Client: The target is the endoribonuclease YbeY from Alphaproteobacteria: MIEIEVEAEAWTGALPDAEAIVERAARVAQGTVEGNIVVLLTDDDAVRELNARFRDKDKPTNVLSFPAPENAAPHLGDIVLAYGVCATEAEAQGKTLADHLSHLVVHGVLHLLGRDHEDDAEAEEMEAEEREILAQIGVADPYASEQQD

The starting design is a 66-residue minibinder: RLRAIARQFLENVLRSGVRFDDQAEFERAFDEYLRDVSGYDEEYAGSESAQLWALIMWRRYERALQ

Computed backbone of the complex, before any changes:
């Protein structure tokens, strides 16, 4: 089950369909894995506080994943997105906010499922999974131009 | 389940009129509530997920009282 909390109204102001976009992306990324996922559409201040508290980084980021403890079934975890960072990135990269949101949701779900990108091999494998999932929902390869950078 | 528990906690707080001096006090109260209603699971209470939801409920609490 995909549950969505809109904590920052800017998300639905920019994307009236934000909840449907999130549900579709998360559901395909979760695939046949059982459990519920909560996605929180929030602001940069909330994500900055979480990033500082749990990741020892005092800077904004686009998405954070919070895996649930194994004995918290059926809860798989929570994904938190920062509106301002996401909107700025989408504009800078020439993507729609909808496509960028879809990508970041898929990315966050894969982290909840145990994917990691600590080294180059893991990063490439995860990116390949993301491309395959996003293709299923009609979102262009998010890494086509960024791989040259 | 955690989402529903967190929402219920905030609803109880707002209905009862209980006030908190700061975020830390609010978060401790939520943690105690979570232990009481969840049948207490030490790994679940105090987890990063529980702390995330405490933060979210604190932000809603602040907005509701402004």
């Amino acid at each position: 089950m995909i549950e969505i909390e809109v904590e920052a109204e800017a998300w639905t102001g920019a994307l009236p369909d934000a909840e449907a976009i999130v549900e579709r992306a998360a559901r395909v990324a979760q695939g046949t894995v059982e459990g519920n996922i909560v996605v929180l559409l929030t602001d940069d201040d909330a994500v900055r506080e979480l990033n500082a508290r749990f990741r020892d980084k005092d800077k904004p980021t686009n998405v954070l994943s919070f895996p649930a403890p194994e004995n918290a079934a059926p809860h798989l975890g929570d994904i938190v997105l920062a509106y301002g960072v996401c909107a700025t990135e989408a504009e800078a990269q020439g993507k729609t906010l909808a496509d960028h949101l879809s990508h970041l949701v898929v990315h966050g779900v894969l982290h909840l499922l145990g994917r990691d990108h600590e080294d180059d091999a893991e990063a490439e494998e995860m990116e390949a999974e993301e491309r395959e999932i996003l293709a299923q929902i009609g979102v262009a390869d998010p890494y086509a131009s960024e791989q040259q950078d | 389940r955690l989402r529903a528990i967190a929402r219920q906690f905030l609803e109880n707080v707002l209905r009862s009129g209980v006030r908190f001096d700061d975020q830390a006090e609010f978060e401790r109260a939520f943690d105690e509530y979570l232990r009481d209603v969840s049948g207490y699971d030490e790994e679940y209470a105090g987890s990063e997920s529980a702390q995330l939801w405490a933060l979210i409920m604190w932000r809603r609490y602040e907005r509701a009282l402004q």

How does it sit?

Consultant: The structures and binding outcomes here are all computed predictions, not measurements. The binder's fourth helix lies across target residues V38, L40, L50, F54 and F66. Arginines on its first and fourth helices meet the target's acidic E3, E5, E7 and D43. Its second helix reaches target E49 and R53, and its third meets the loop around P69.

Client: Suppose someone swaps in R3K + E48I. Is that an upgrade?

Consultant: No, the prediction is a wash. In the first helix, lysine keeps the salt bridge to target E5 and trades E3 for the I4 backbone. In the fourth, isoleucine leaves target F54 and R55 for F66. The starting design remains the incumbent, our best so far.

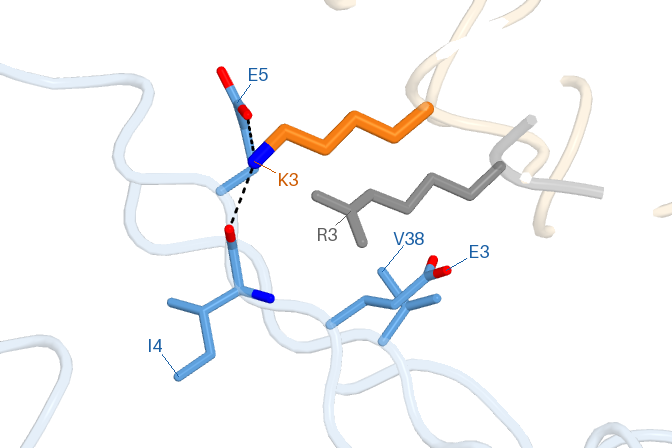
R3K beside target E3, I4, E5 and V38, with the old side chain gray, the new orange and target residues blue. The close-ups each come from a single predicted structure, whose polar contacts are dashed; some don't hold up in repeat predictions, and the text doesn't count them.

Client: Good or bad for binding: E48H + L52F?

Consultant: Bad, as modelled. No reliable pose emerges. The fourth helix's L52 fitted among target L50, F66, D78 and V80, where phenylalanine may be too bulky, but losing the bridge to target R55 could also matter.

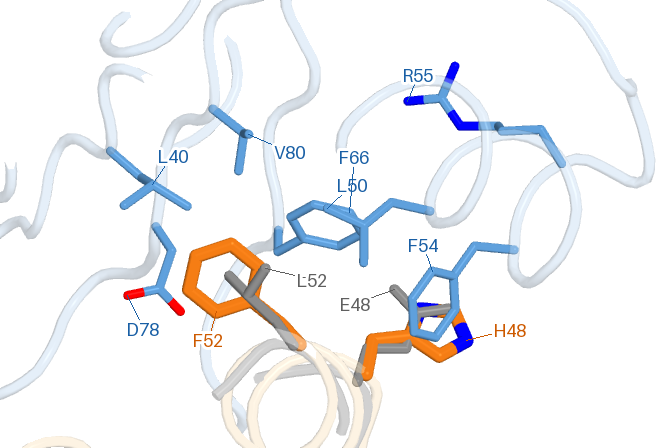
L52F and E48H near target L50, F54, R55 and F66.

Client: Would R3N + R63G be a step backward?

Consultant: No, it is predicted to stand still. Asparagine hydrogen-bonds to target E3 and E5 in place of salt bridges, while glycine, late in the fourth helix, gives up target E7. Those charges look dispensable.

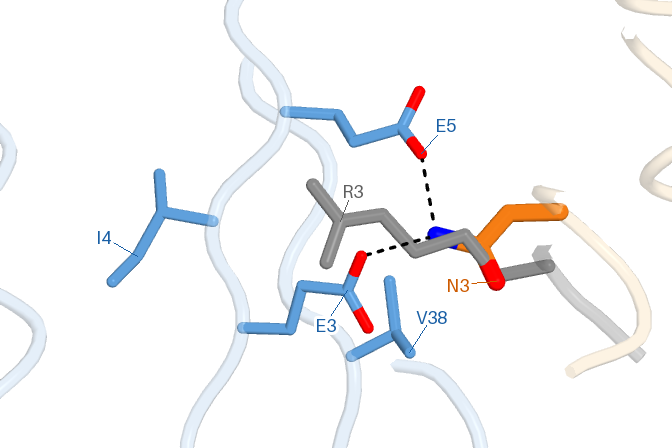
R3N beside target E3 and E5.

Client: Is L55E an upgrade?

Consultant: No, a computed wash. This fourth-helix leucine rested against target E49 and L50. Glutamate keeps L50 and pairs with target R53, but approaches the like-charged E49, so attraction and repulsion may cancel.

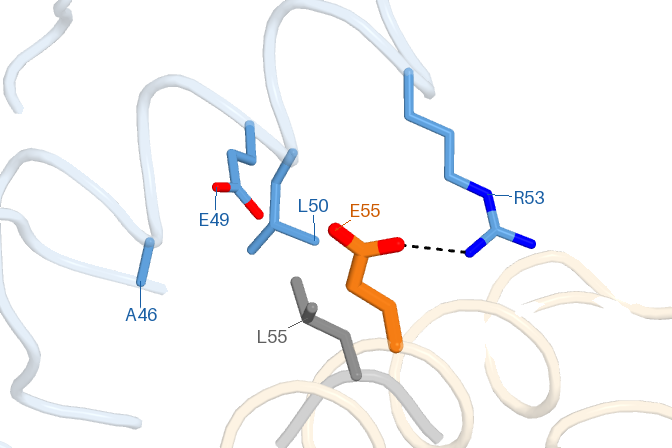
L55E among target E49, L50 and R53.

Client: Good or bad: E27D + S49Y?

Consultant: Predicted bad, with the binder's placement uncertain. Aspartate shortens the second helix's reach toward target R53, and tyrosine replaces a small fourth-helix serine that hydrogen-bonded to target D78. Either could be responsible.

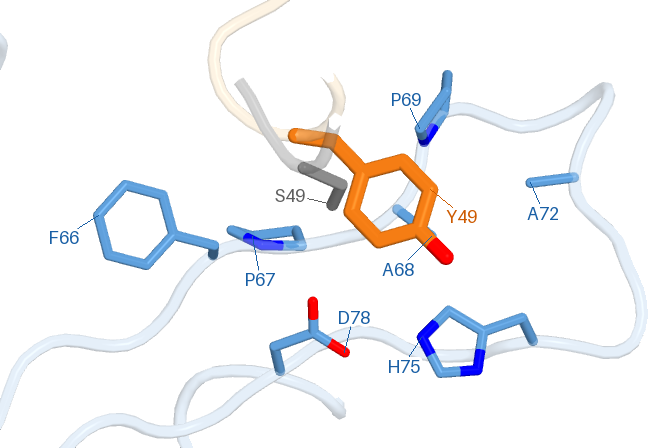
S49Y near target F66, H75 and D78.

Client: Would Y44V + R60S set the binder back?

Consultant: No, the model has it holding steady. In the third helix, valine keeps target A72 but loses P69. In the fourth, serine drops the bridges to target E5 and E7. Binder R59 picks up E7, perhaps compensating.

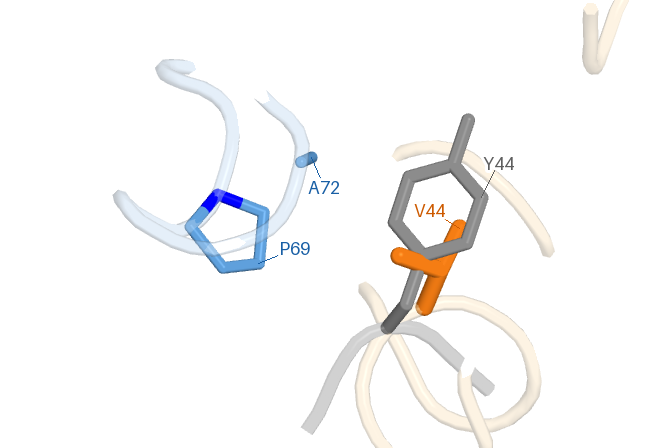
Y44V beside target P69 and A72.

Client: Suppose we try Q51K + W53Y. An upgrade?

Consultant: No, a predicted downgrade, without a dependable pose. In the fourth helix, Q51 leaned on target F54, while W53 covered target E5, V38 and L40 and hydrogen-bonded to D78. Tyrosine may not do both jobs, though the lysine could share the blame.

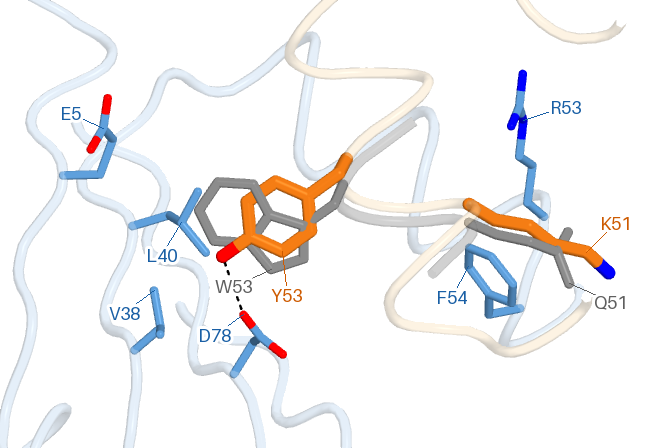
W53Y and Q51K near target V38, L40, F54 and D78.

Client: Is Q23L good or bad?

Consultant: Bad, by the prediction, and the pose is unresolved. Leucine cannot make this second-helix glutamine's hydrogen bond to target E49. Yet that bond also vanishes harmlessly with L55E, so the contacts don't fully explain it.

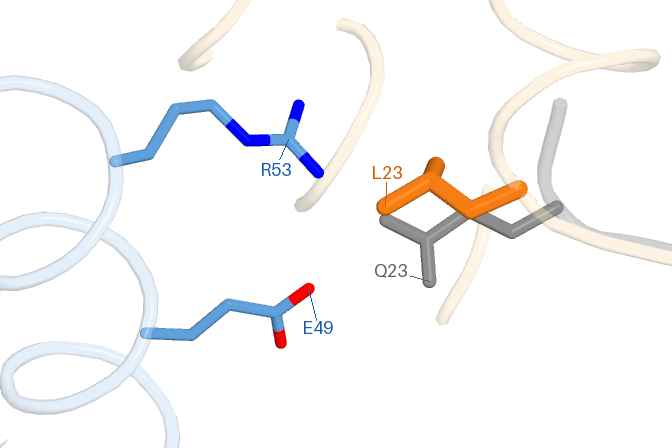
Q23L near target E49 and R53.

Client: Would R7W + R60H be a step backward?

Consultant: No, predicted binding stays level. In the first helix, tryptophan replaces a salt bridge to target E5 with packing and a hydrogen bond. Histidine only grazes target E5 and E7, and binder R59 again takes up E7.

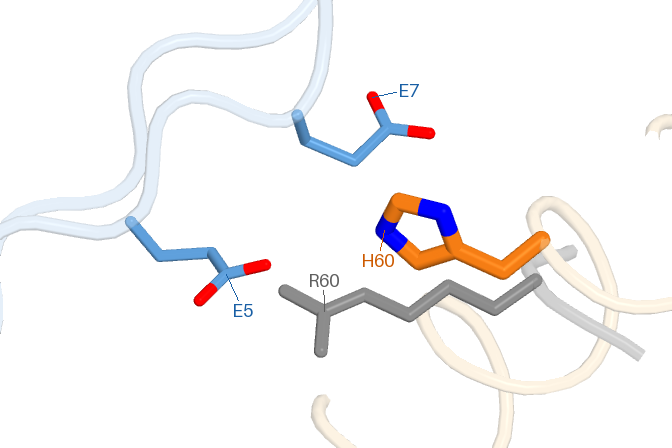
R60H beside target E5 and E7.

Client: Would E43T + L52V be an upgrade?

Consultant: No, the modelled result is a wash. The third helix's glutamate hardly met the target, whereas threonine hydrogen-bonds to target N71 and touches A72. Valine keeps target L50 and F66 but releases D78 and V80, suggesting that site need not be filled.

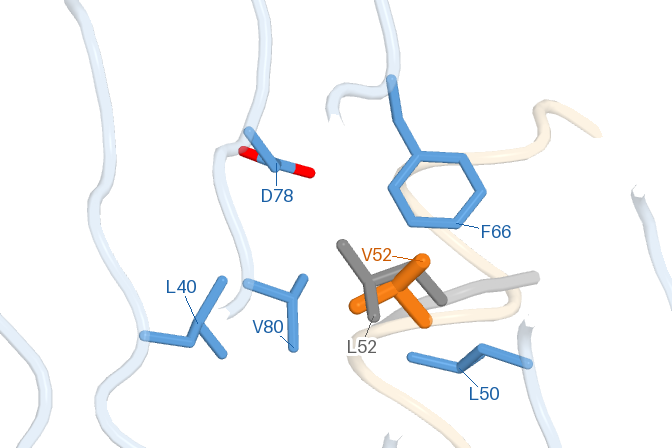
L52V among target L50, F66, D78 and V80.

Client: Good or bad: Y44L by itself?

Consultant: Neither, in the prediction. Tyrosine lay against target P69 and A72, while leucine just brushes N71 and A72. This design apparently manages without the ring.

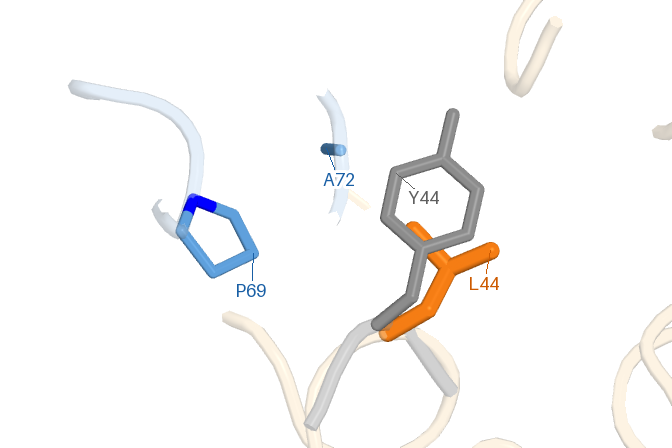
Y44L beside target P69 and A72.

Client: Is R59L a step backward?

Consultant: Yes, predicted binding worsens, and no convincing pose remains. This fourth-helix arginine bridged to target D43 and lay against A46. A nonpolar side chain probably suits those acidic surroundings poorly.

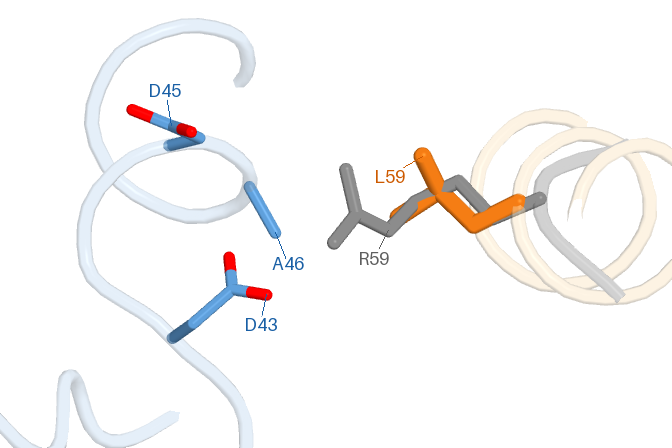
R59L near target D43, D45 and A46.

Client: Suppose someone swaps in R3L. An upgrade?

Consultant: Yes, a predicted upgrade, and the new incumbent. Leucine gives up the bridges to target E3 and E5 but still nestles against E5. The contacts alone don't explain the gain; leucine may suit the side-chain carbons on this strand better than arginine, lysine or asparagine.

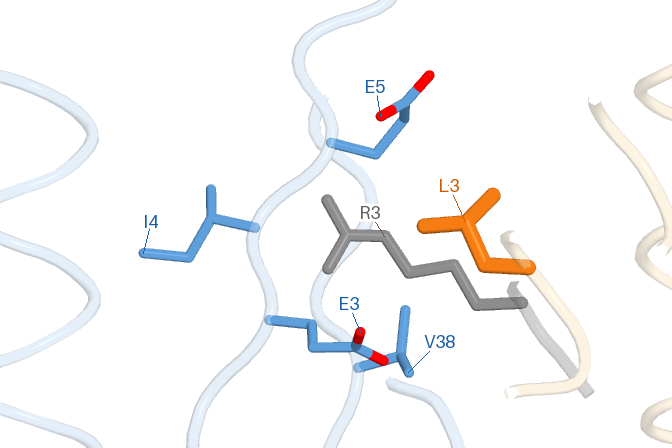
R3L beside target E3, E5 and V38.

Client: Good or bad on top of that: R1S + R7K?

Consultant: Good, as computed, so both carry forward. At the binder's N-terminus, arginine scarcely reached target E3, whereas serine hydrogen-bonds to it. Lysine preserves the bridge to target E5. The new bond may help, but neither change is tested alone.

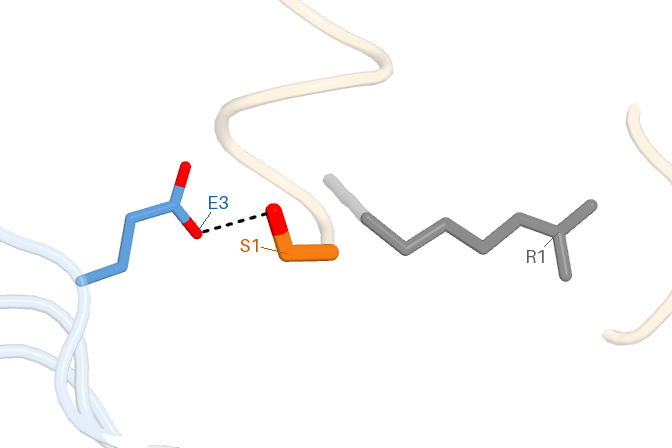
R1S beside target E3.

Client: Would I56L + R59N lose ground?

Consultant: No, it is expected to stand still, so the incumbent stays. Leucine keeps the fourth helix's contact with target L40. Asparagine replaces bridges to target D43 and E49 with a hydrogen bond to E49. Set against R59L, this suggests polarity matters more there than charge.

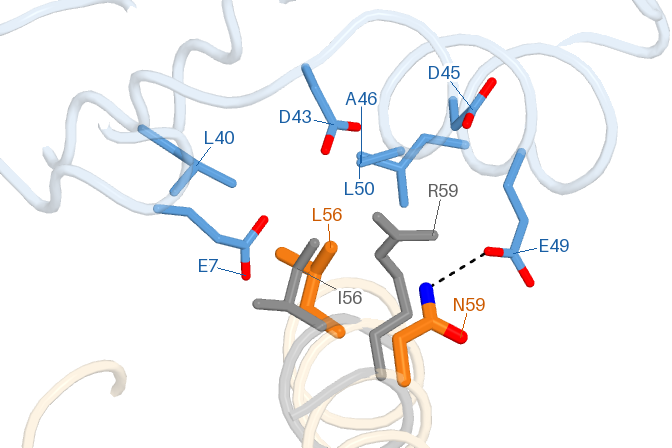
I56L and R59N near target L40, D43, A46 and E49.

Client: Is L3A + Y44L an upgrade?

Consultant: No, a large predicted downgrade. Alanine loses leucine's packing against target E3 and E5, just skimming E3. Binder residue 44 shifts from target A72 and H75 to P69. Y44L is neutral in the starting design, which casts suspicion on L3A, though the background differs and the changes may compound.

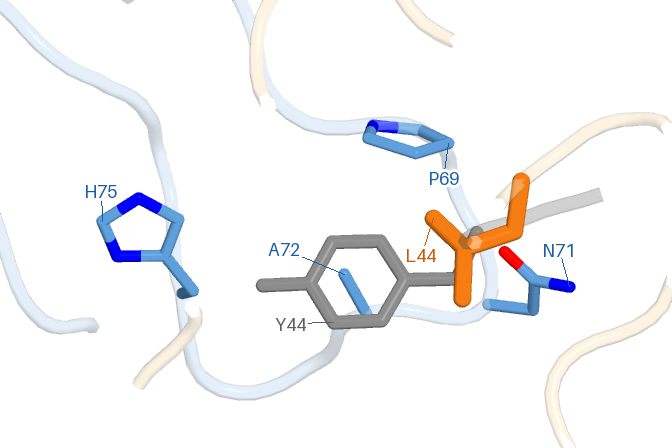
Y44L near target P69, A72 and H75.

Client: Good or bad: Y44F + L55M?

Consultant: Predicted good, and the pair joins the incumbent. Phenylalanine keeps tyrosine's contacts with target A72 and H75. Flexible methionine retains target E49, L50 and R53 and also reaches F54. That wider coverage may help, but the credit can't be divided.

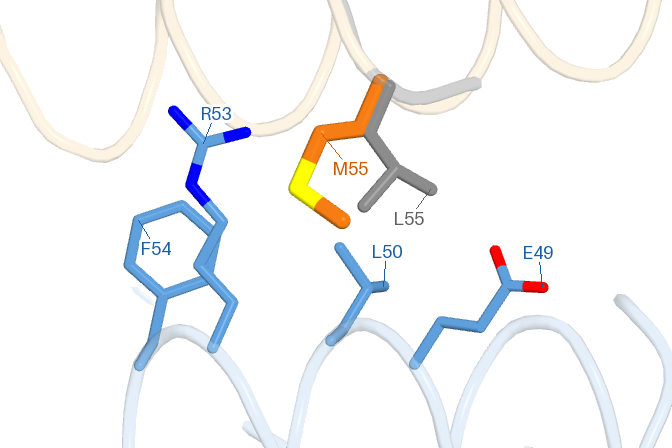
L55M among target E49, L50, R53 and F54.

Client: Would L2I + L52A be a step backward?

Consultant: No, a predicted step forward, and both are kept. In the first helix, isoleucine settles against target H75, which leucine only brushed. Alanine retains just target F66, while binder W53 now lies against D78. Less bulk may let the helix seat better, or isoleucine may supply the gain.

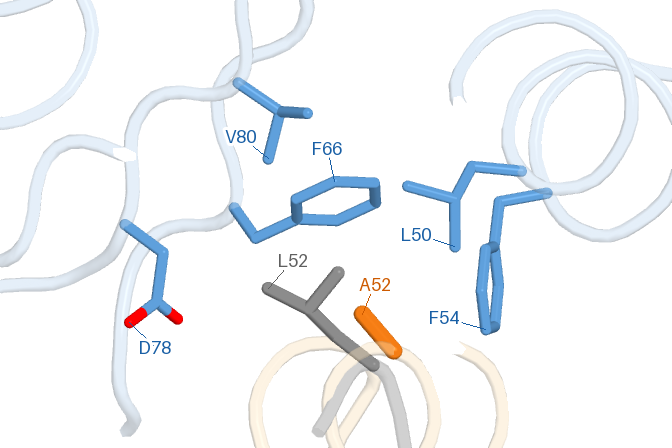
L52A near target L50, F66, D78 and V80.

Client: Which design is best overall?

Consultant: That one, carrying R1S + L2I + R3L + R7K + Y44F + L52A + L55M. It is predicted to bind far better than the start, with a confidently modelled interface.

Its sequence is: SILAIAKQFLENVLRSGVRFDDQAEFERAFDEYLRDVSGYDEEFAGSESAQAWAMIMWRRYERALQ

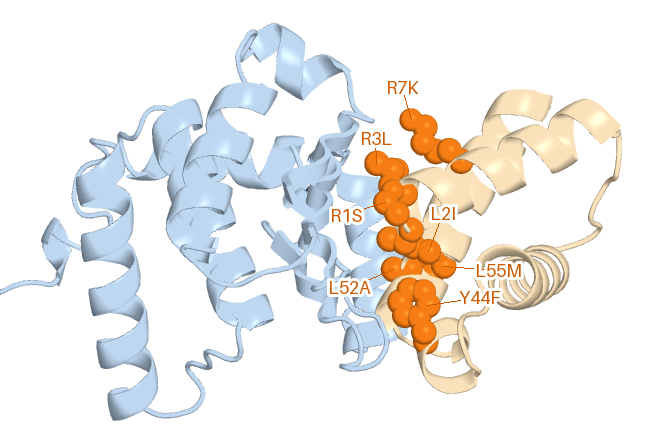
The final complex, with the target pale blue, the binder pale orange and side chains that differ from the start as orange spheres.

Client: So what does this target want from a binder?

Consultant: The predictions favor a largely nonpolar fourth-helix face, with W53 over target V38, L40 and D78, I56 against L40, methionine at 55 reaching L50 and F54, and a small residue at 52 beside F66.

They favor leucine at binder position 3, against target E5 and V38, which is the only gain traced to a single change. The best design also has serine at 1 for target E3, lysine at 7 for E5, and isoleucine at 2 and phenylalanine at 44 for H75. Position 59 appears to need a polar or positive side chain facing target D43 and E49, while the arginines at 60 and 63 seem replaceable.

The predictions argue against leucine at binder positions 23 and 59. Less certainly, since each comes with another change, they discourage alanine at 3, bulky rings at 49 or 52, and tyrosine at 53.